User: How does this starting nanobody sit on CutA, the divalent-cation tolerance protein from Blastopirellula?

Target: MEAIIIYTTAASMEEAEHIADALVSGRLAACVQIMPGVRSVYNWRGKISQSEEVLCVIKTEAKRFKEIAQTVEQIHSYDVPELVAVPIVHGSINYLSWLNDQVGTES

Nanobody: QVQLQESGGGLVQPGSSLRLSCAASGFTFDKHSMAWVRQAPGKGPEWVSSINRGGYWTWYATSVKGRFSISRDNPSKTLYLQMNSLRPEDSAVYYCAREARFHRHSAIEYRGQGTQVTVSS

This is the structural model for those sequences.
Amino acid sequence: MEAIIIYTTAASMEEAEHIADALVSGRLAACVQIMPGVRSVYNWRGKISQSEEVLCVIKTEAKRFKEIAQTVEQIHSYDVPELVAVPIVHGSINYLSWLNDQVGTES
Amino acid sequence: QVQLQESGGGLVQPGSSLRLSCAASGFTFDKHSMAWVRQAPGKGPEWVSSINRGGYWTWYATSVKGRFSISRDNPSKTLYLQMNSLRPEDSAVYYCAREARFHRHSAIEYRGQGTQVTVSS
């Protein structure tokens, strides 16, 4: 098992909730934490711009990344959503066991 | 080269329905948000509706909400606008447009040649 955290940002709480529901109900993610009030700063068409966004923190396994990215891209209101992953280098044994049980396959 | 070809406009009576179509080519259709923009004579362009790349989110101008429905068929690279309960104030040239959506910003990148919709008794 290779546990990872995936970060994606949504335009609204409603969008974040739809993403979270799709991933958890589809057994692609064990948990999605939703954090409103994120201020993002970036370049948009040559201008330093900012917006308030909602951060999704997705707990899952590396084998699910491609399916998660496809699902998020279909739902996400942005053309190029943030979809980046970091490895979970340590976790408690019971939590990681629970995580693995949640992201099952048909077999 | 981006190409957007609208069709389905016409002259109709108030209360009628029309379905506009837009055939897209020259870009990866399913990676872009799309929009309808209209322009009546003597007025500036007015945004009508948008749809995200996957079709999960739709947005409407207040003036058309509840009467118009945007949709897309990604396999056929086609965008649609179903217009119900048409009113004389809906008369305009309707443009299919490719939209960029990034971090809650949006902008029209390209638009087609347009199709005329005229609603008069």
């Amino acid at each position: 098992m290779e546990a990872i955290i995936i970060y994606t940002t949504a335009a609204s709480m409603e969008e974040a909730e739809h993403i979270a529901d799709a991933l958890v109900s589809g057994r692609l993610a064990a948990c999605v934490q939703i954090m409103p009030g994120v201020r993002s700063v970036y370049n948009w068409r040559g201008k330093i711009s900012q917006s308030e966004e909602v951060l999704c923190v997705i707990k899952t396994e590396a084998k699910r990344f491609k399916e998660i990215a496809q699902t998020v891209e279909q739902i996400h209101s942005y053309d190029v959503p943030e979809l980046v992953a970091v490895p979970i280098v340590h976790g408690s044994i019971n939590y990681l066991s629970w995580l693995n049980d949640q992201v099952g396959t048909e077999s | 080269q981006v190409q957007l070809q609208e069709s389905g406009g016409g002259l109709v009576q108030p209360g009628s329905s029309l379905r506009l179509s837009c055939a897209a080519s020259g870009f990866t259709f399913d990676k872009h948000s799309m929009a309808w923009v209209r322009q009546a004579p003597g007025k500036g362009p007015e945004w009508v509706s948008s749809i995200n790349r996957g079709g999960y989110w739709t947005w409407y101008a207040t003036s058309v909400k509840g009467r118009f429905s945007i949709s897309r068929d990604n396999p056929s690279k086609t965008l649609y606008l179903q217009m119900n309960s048409l009113r004389p104030e809906d008369s305009a040239v309707y443009y299919c447009a490719r939209e960029a959506r990034f971090h809650r910003h949006s902008a029209i990148e390209y638009r087609g040649q347009g199709t005329q919709v005229t609603v008069s008794s």

Expert: Its CDR1 hydrogen-bonds to target D79, CDR2 lies against target H18, I75 and S77, and CDR3 covers target Y42 and W44. Numbering is sequential along each chain, not an antibody scheme. All structures and binding effects here are computed, not measured.

User: What does the nanobody variant H32N+R101M do?

Expert: H32 grazes target D79, which R101 holds through its backbone. The pair is predicted to be damaging. N32 and M101 keep those same contacts, so the contacts do not explain the loss.

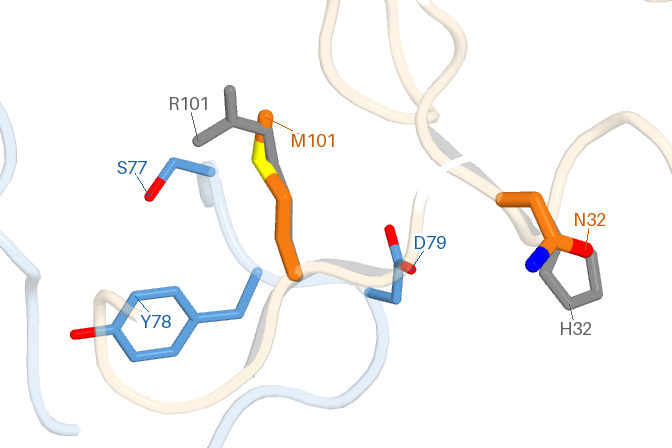
R101M+H32N near target S77, Y78 and D79, with old side chains gray, new ones orange and target residues blue. Throughout, dashed lines are the polar contacts of just the one model drawn; the discussion ignores those that don't recur across predictions.

User: And K31R+F102N?

Expert: K31 brushes target D79, while F102 rests on target Y42 and W44. Predicted binding is essentially unchanged, so the starting design stays. R31 remains peripheral, and N102 hydrogen-bonds to the target's V80 backbone, perhaps offsetting the lost aromatic packing.

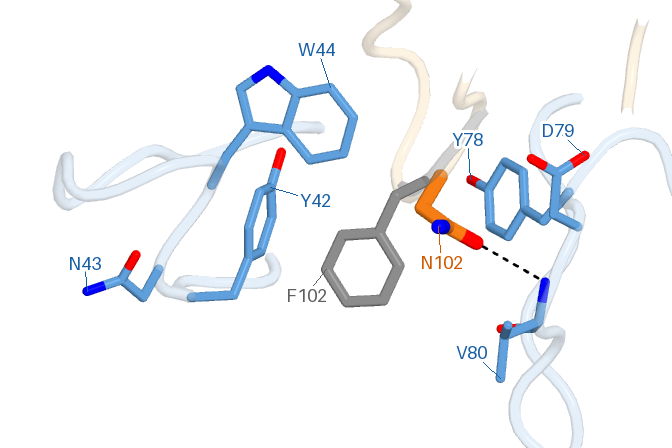
F102N beside target Y42, W44 and V80.

User: What about H103R?

Expert: H103 hydrogen-bonds to target E53 and, through its backbone, to target Y42 and S51. The swap is predicted to be tolerated, without gain, and is not kept. R103 forms salt bridges with target E53 and E82, but the lost backbone bonds may cancel that benefit.

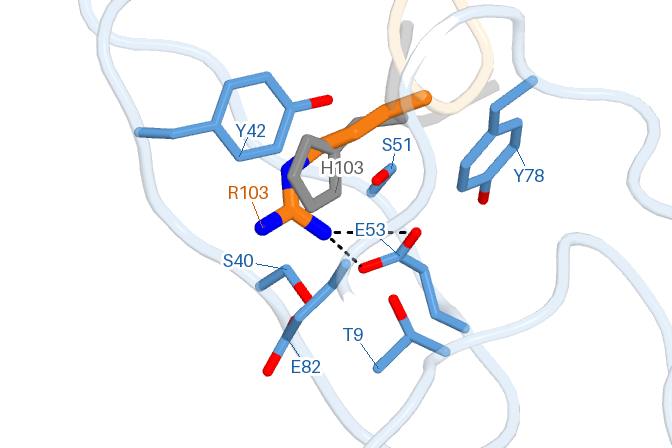
H103R among target Y42, E53 and E82.

User: How does W59F+H103Y fare?

Expert: W59 leans on target S77, and H103 bonds to target Y42, S51 and E53. This variant is predicted to bind about as well as the start, which stays. F59 has no stable contact, while Y103 packs against target Y42, S51, E53 and Y78, possibly compensating.

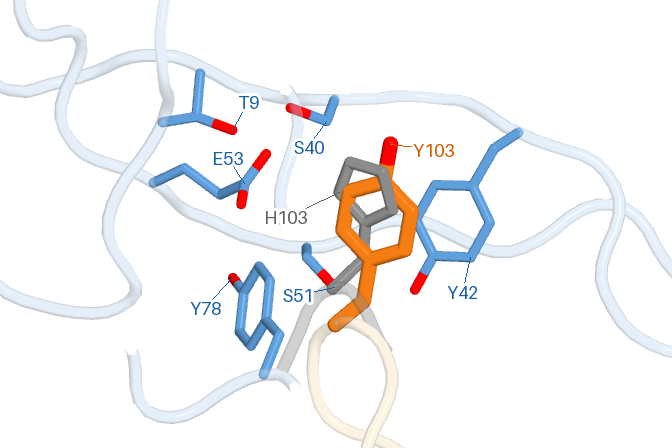
H103Y with target Y42, S51, E53 and Y78.

User: What happens with H105Y?

Expert: H105 hydrogen-bonds to target Y42 and also touches target W44 and S49. Weaker binding is predicted. Y105 keeps the packing but bonds to the target's Q50 backbone instead, and binder H103 loses its backbone bonds. The larger ring may displace the loop.

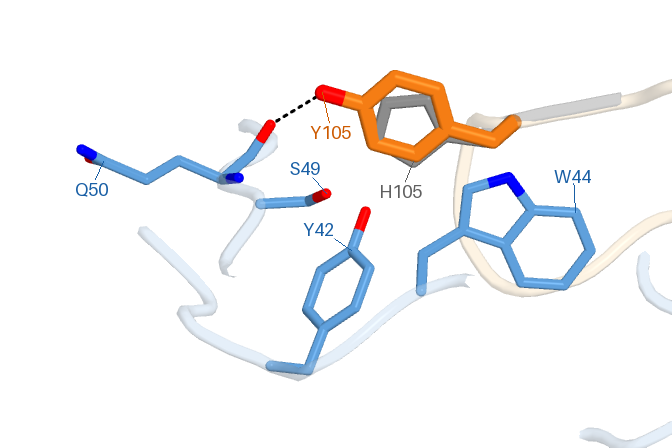
H105Y beside target Y42, W44, S49 and Q50.

User: And S33K+H103L?

Expert: S33 holds target D79 by both backbone and side chain, while H103 bonds to target Y42, S51 and E53. The combination is predicted to be severely damaging. No reliable binding arrangement emerges, so this variant cannot show which swap is responsible.

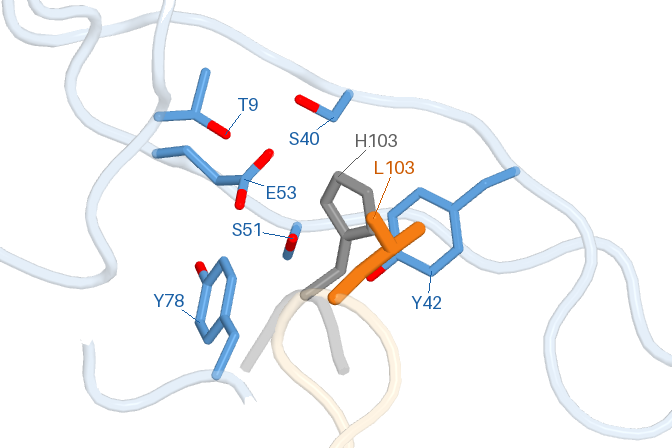
H103L laid onto the earlier design's pose, near target Y42, S51 and E53.

User: What about H103R+H105Q?

Expert: Both histidines contact target Y42, with H103 also reaching target E53 and H105 target W44. This variant is predicted to bind more tightly and becomes the best design so far. R103 forms salt bridges with target E53 and E82 and hydrogen-bonds to target T9, while Q105 preserves the Y42 bond. Since H103R alone is neutral, flexible glutamine may help, by itself or by letting arginine settle.

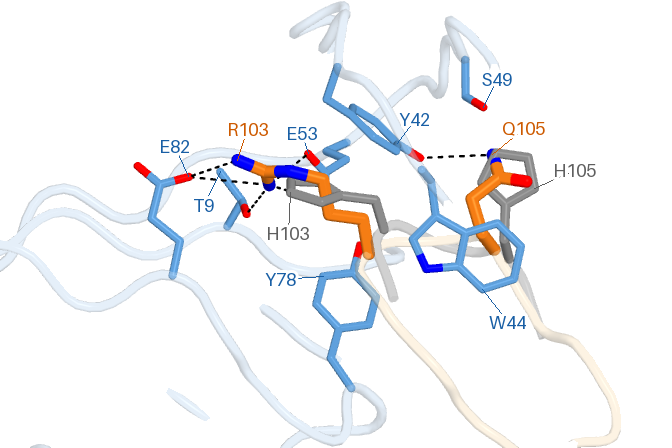
H103R+H105Q with target T9, Y42, W44, E53 and E82.

User: On that design, what does Y56R+Q105G do?

Expert: Y56 bonds to target H18, and Q105 lies against target Y42 and W44. The swaps are predicted to be damaging. R56 touches target I75 instead, and G105 hardly reaches either ring. Both positions lose a hydrogen bond and packing, so either could account for it.

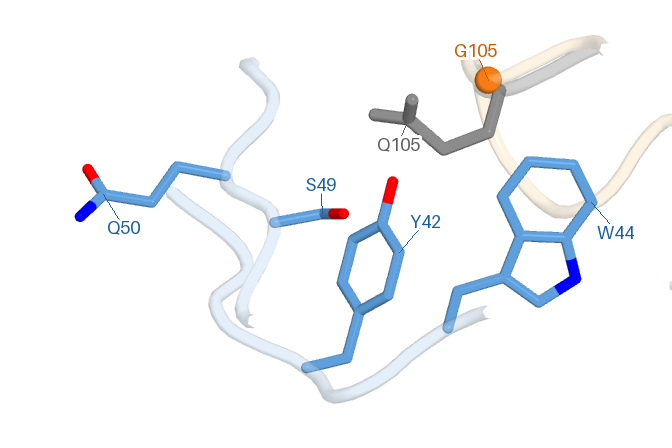
Q105G near target Y42 and W44.

User: How about S33Y+A107Y?

Expert: S33 bonds to target D79, and A107 sits against target R45. Far weaker binding is predicted, and the nanobody cannot be placed with confidence. Large rings replacing small side chains may crowd the interface, though neither swap is isolated.

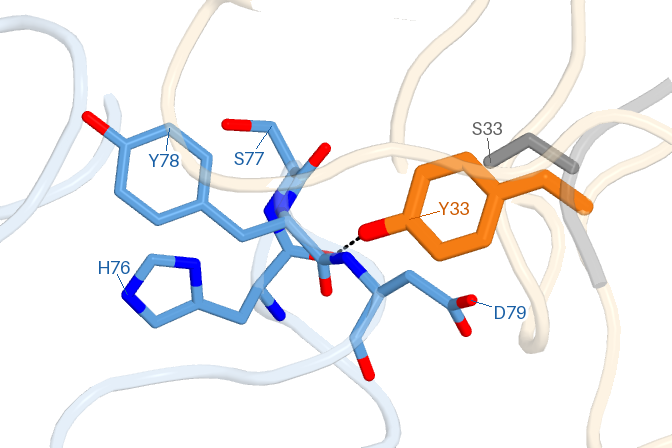
S33Y near target H76, S77, Y78 and D79.

User: And G54Y?

Expert: G54 only skims target Q74. The swap is predicted to be advantageous and is carried forward. Y54 packs against target E73 and Q74, and binder R53 gains a salt bridge to E73. The ring probably covers helix surface that glycine leaves open, steadying CDR2.

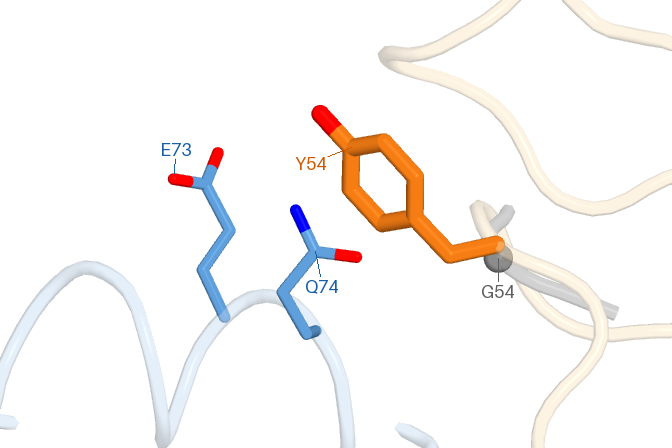
G54Y beside target E73 and Q74.

User: What does A100F+A107S do?

Expert: A100 has only faint contact with target R45 and D79, and A107 now rests on target W44. Tighter binding is predicted, making this the best design so far. F100 packs against target W44, D79 and V80, while S107 touches target W44 and R45. Phenylalanine plausibly fills a partly hydrophobic gap, but its contribution cannot be separated from serine's.

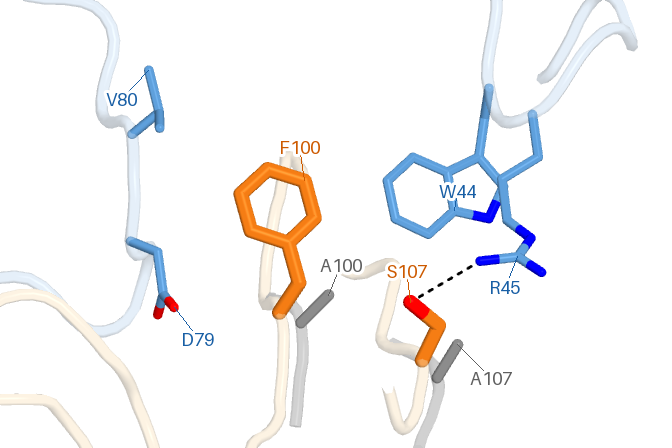
A100F+A107S with target W44, R45, D79 and V80.

User: What about N52R+R53W?

Expert: N52 bonds to the backbone of target I75 and H76. R53 bonds to the backbone of target E73, Y78 and D79 and pairs with E73's charge. This variant is predicted to bind much more weakly. R52 gains backbone bonds and a salt bridge to target D79, but W53 scarcely meets the target, and binder S33 loses its backbone bond. The relocated arginine apparently cannot replace the original network.

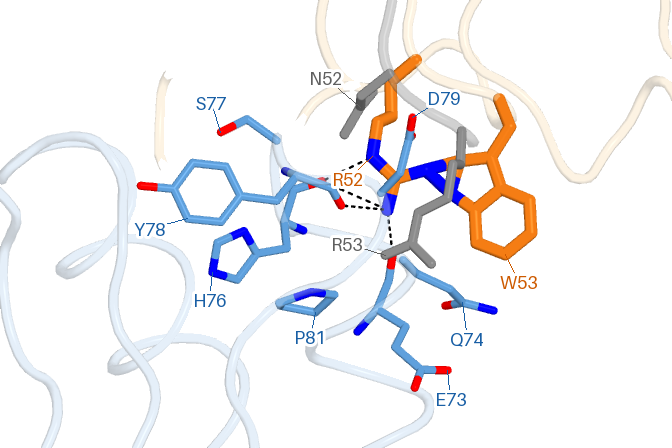
N52R+R53W among target E73, H76, Y78 and D79.

User: And R104M?

Expert: R104 lies along target A11, S51 and Y78 and bonds to the target's E52 backbone. Methionine is predicted to be tolerated, though it is not adopted. It keeps the packing without the bond, suggesting that arginine's charge is dispensable here.

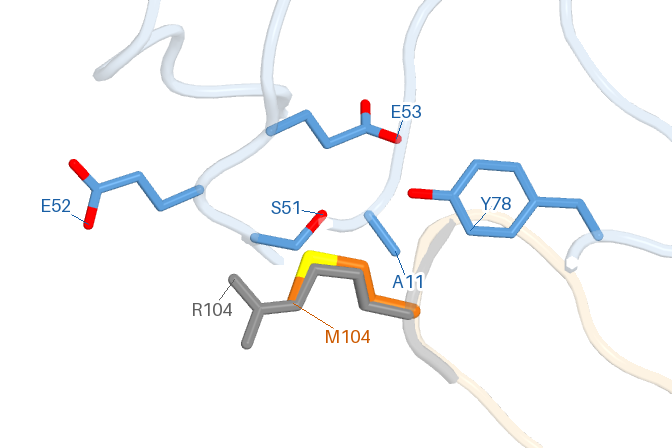
R104M beside target A11, S51, E52 and Y78.

User: How does F100L+F102W fare?

Expert: F100 contacts target W44, D79 and V80, and F102 contacts target Y42 and W44. Together the swaps are predicted to be damaging. L100 retains only W44, W102 trades Y42 for V80, and binder R103 loses backbone bonds. Shape seems to matter beyond hydrophobicity.

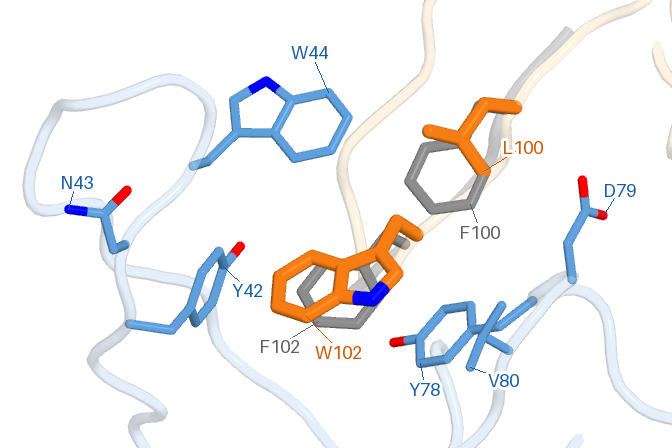
F102W+F100L with target Y42, W44, D79 and V80.

User: What happens with R104E+S107R?

Expert: R104 rests on target A11, S51 and Y78, and S107 on target W44 and R45. Little change in binding is predicted, and neither swap is kept. E104 retains only S51, while R107 packs against R45 despite their like charges. New packing by binder R103 on target S40 and S51 may compensate.

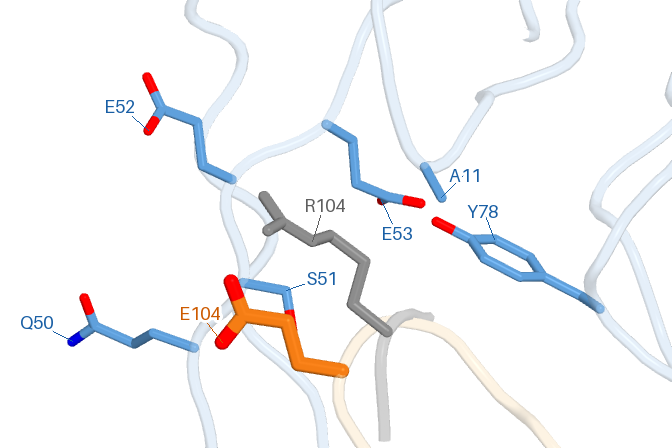
R104E near target A11, S51 and Y78.

User: And N52S?

Expert: N52 hydrogen-bonds to the backbone of target I75 and H76. The swap is predicted to be neutral, leaving the best design so far unchanged. S52 merely brushes target H76 and S77, so those bonds appear nonessential.

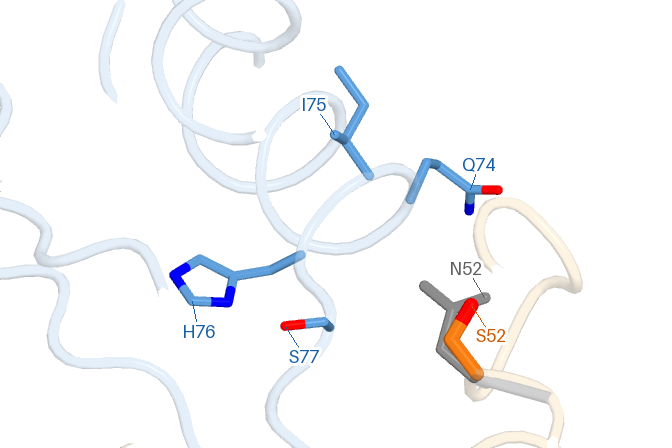
N52S beside target I75, H76 and S77.

User: What about Y54G+Y56L?

Expert: Y54 covers target E73 and Q74, while Y56 touches target I75 and bonds to target H18. The variant is predicted to bind more weakly. G54 gives up its packing, L56 packs without the hydrogen bond, and binder R53 loses some bonds to the target backbone. Undoing the earlier G54Y gain probably contributes.

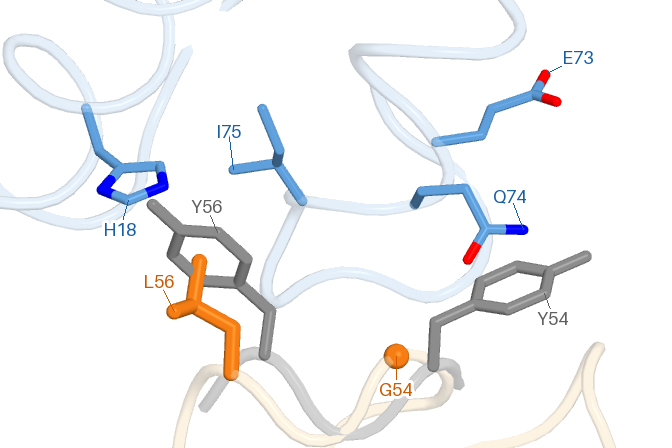
Y56L+Y54G with target H18, E73, Q74 and I75.

User: What does S33K do alone?

Expert: S33 hydrogen-bonds to target D79. Lysine is predicted to be highly damaging. It bonds to the target's S77 backbone instead, and binder K31 loses a salt bridge to target E73. Although a positive charge might seem to suit aspartate, this spot probably has room only for a short side chain.

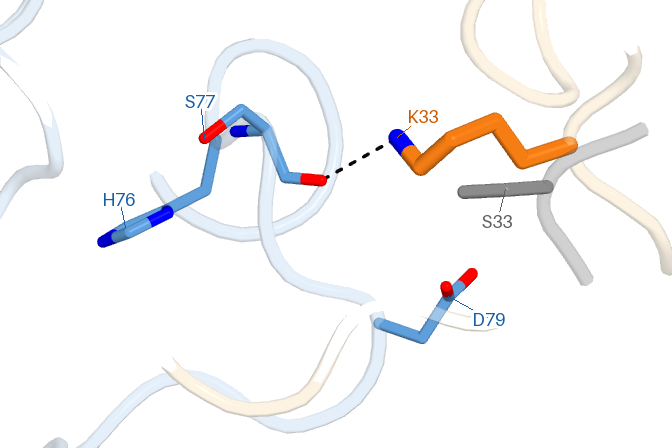
S33K near target H76, S77 and D79.

User: And R104Y?

Expert: R104 packs along target A11, S51 and Y78 and bonds to the target's E52 backbone. With tyrosine, weaker binding is predicted. Y104 makes only glancing contacts, and binder S107 loses target R45. A rigid ring may fit less readily than flexible arginine, methionine or glutamate.

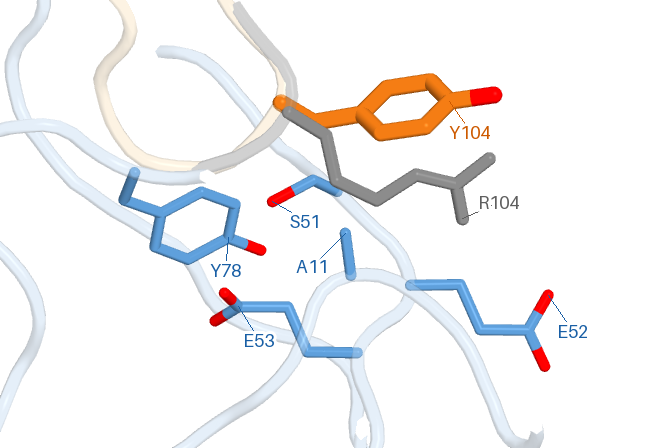
R104Y beside target A11, S51, E52 and Y78.

User: Which design is best overall?

Expert: The one carrying G54Y+A100F+H103R+H105Q+A107S. It is predicted to bind far more tightly than the start, with a confidently modelled interface.

Sequence: QVQLQESGGGLVQPGSSLRLSCAASGFTFDKHSMAWVRQAPGKGPEWVSSINRYGYWTWYATSVKGRFSISRDNPSKTLYLQMNSLRPEDSAVYYCAREFRFRRQSSIEYRGQGTQVTVSS

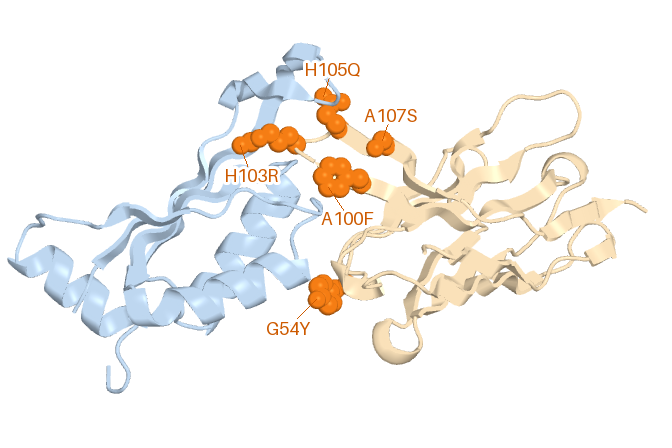
The final complex, with the target pale blue, the binder pale orange and side chains that differ from the start as orange spheres.

User: What does this target want from a binder?

Expert: The predictions favor a small hydrogen-bonding residue at binder position 33, facing target D79. In CDR2, they favor R53 bonding to target E73 and nearby backbone, with aromatics at 54, 56 and 57 against the target's helices. In CDR3, they favor phenylalanines at 100 and 102 around target W44, and R103 reaching target E53 and E82, paired with Q105 bonding to target Y42. Several of these preferences rest on paired swaps, and that at 57 on contacts alone.

Binder positions 52, 104 and 107 allow some variation. The predictions argue against bulk at 33, tyrosine at 104 or 105, and trading an established hydrogen-bond network for a new salt bridge.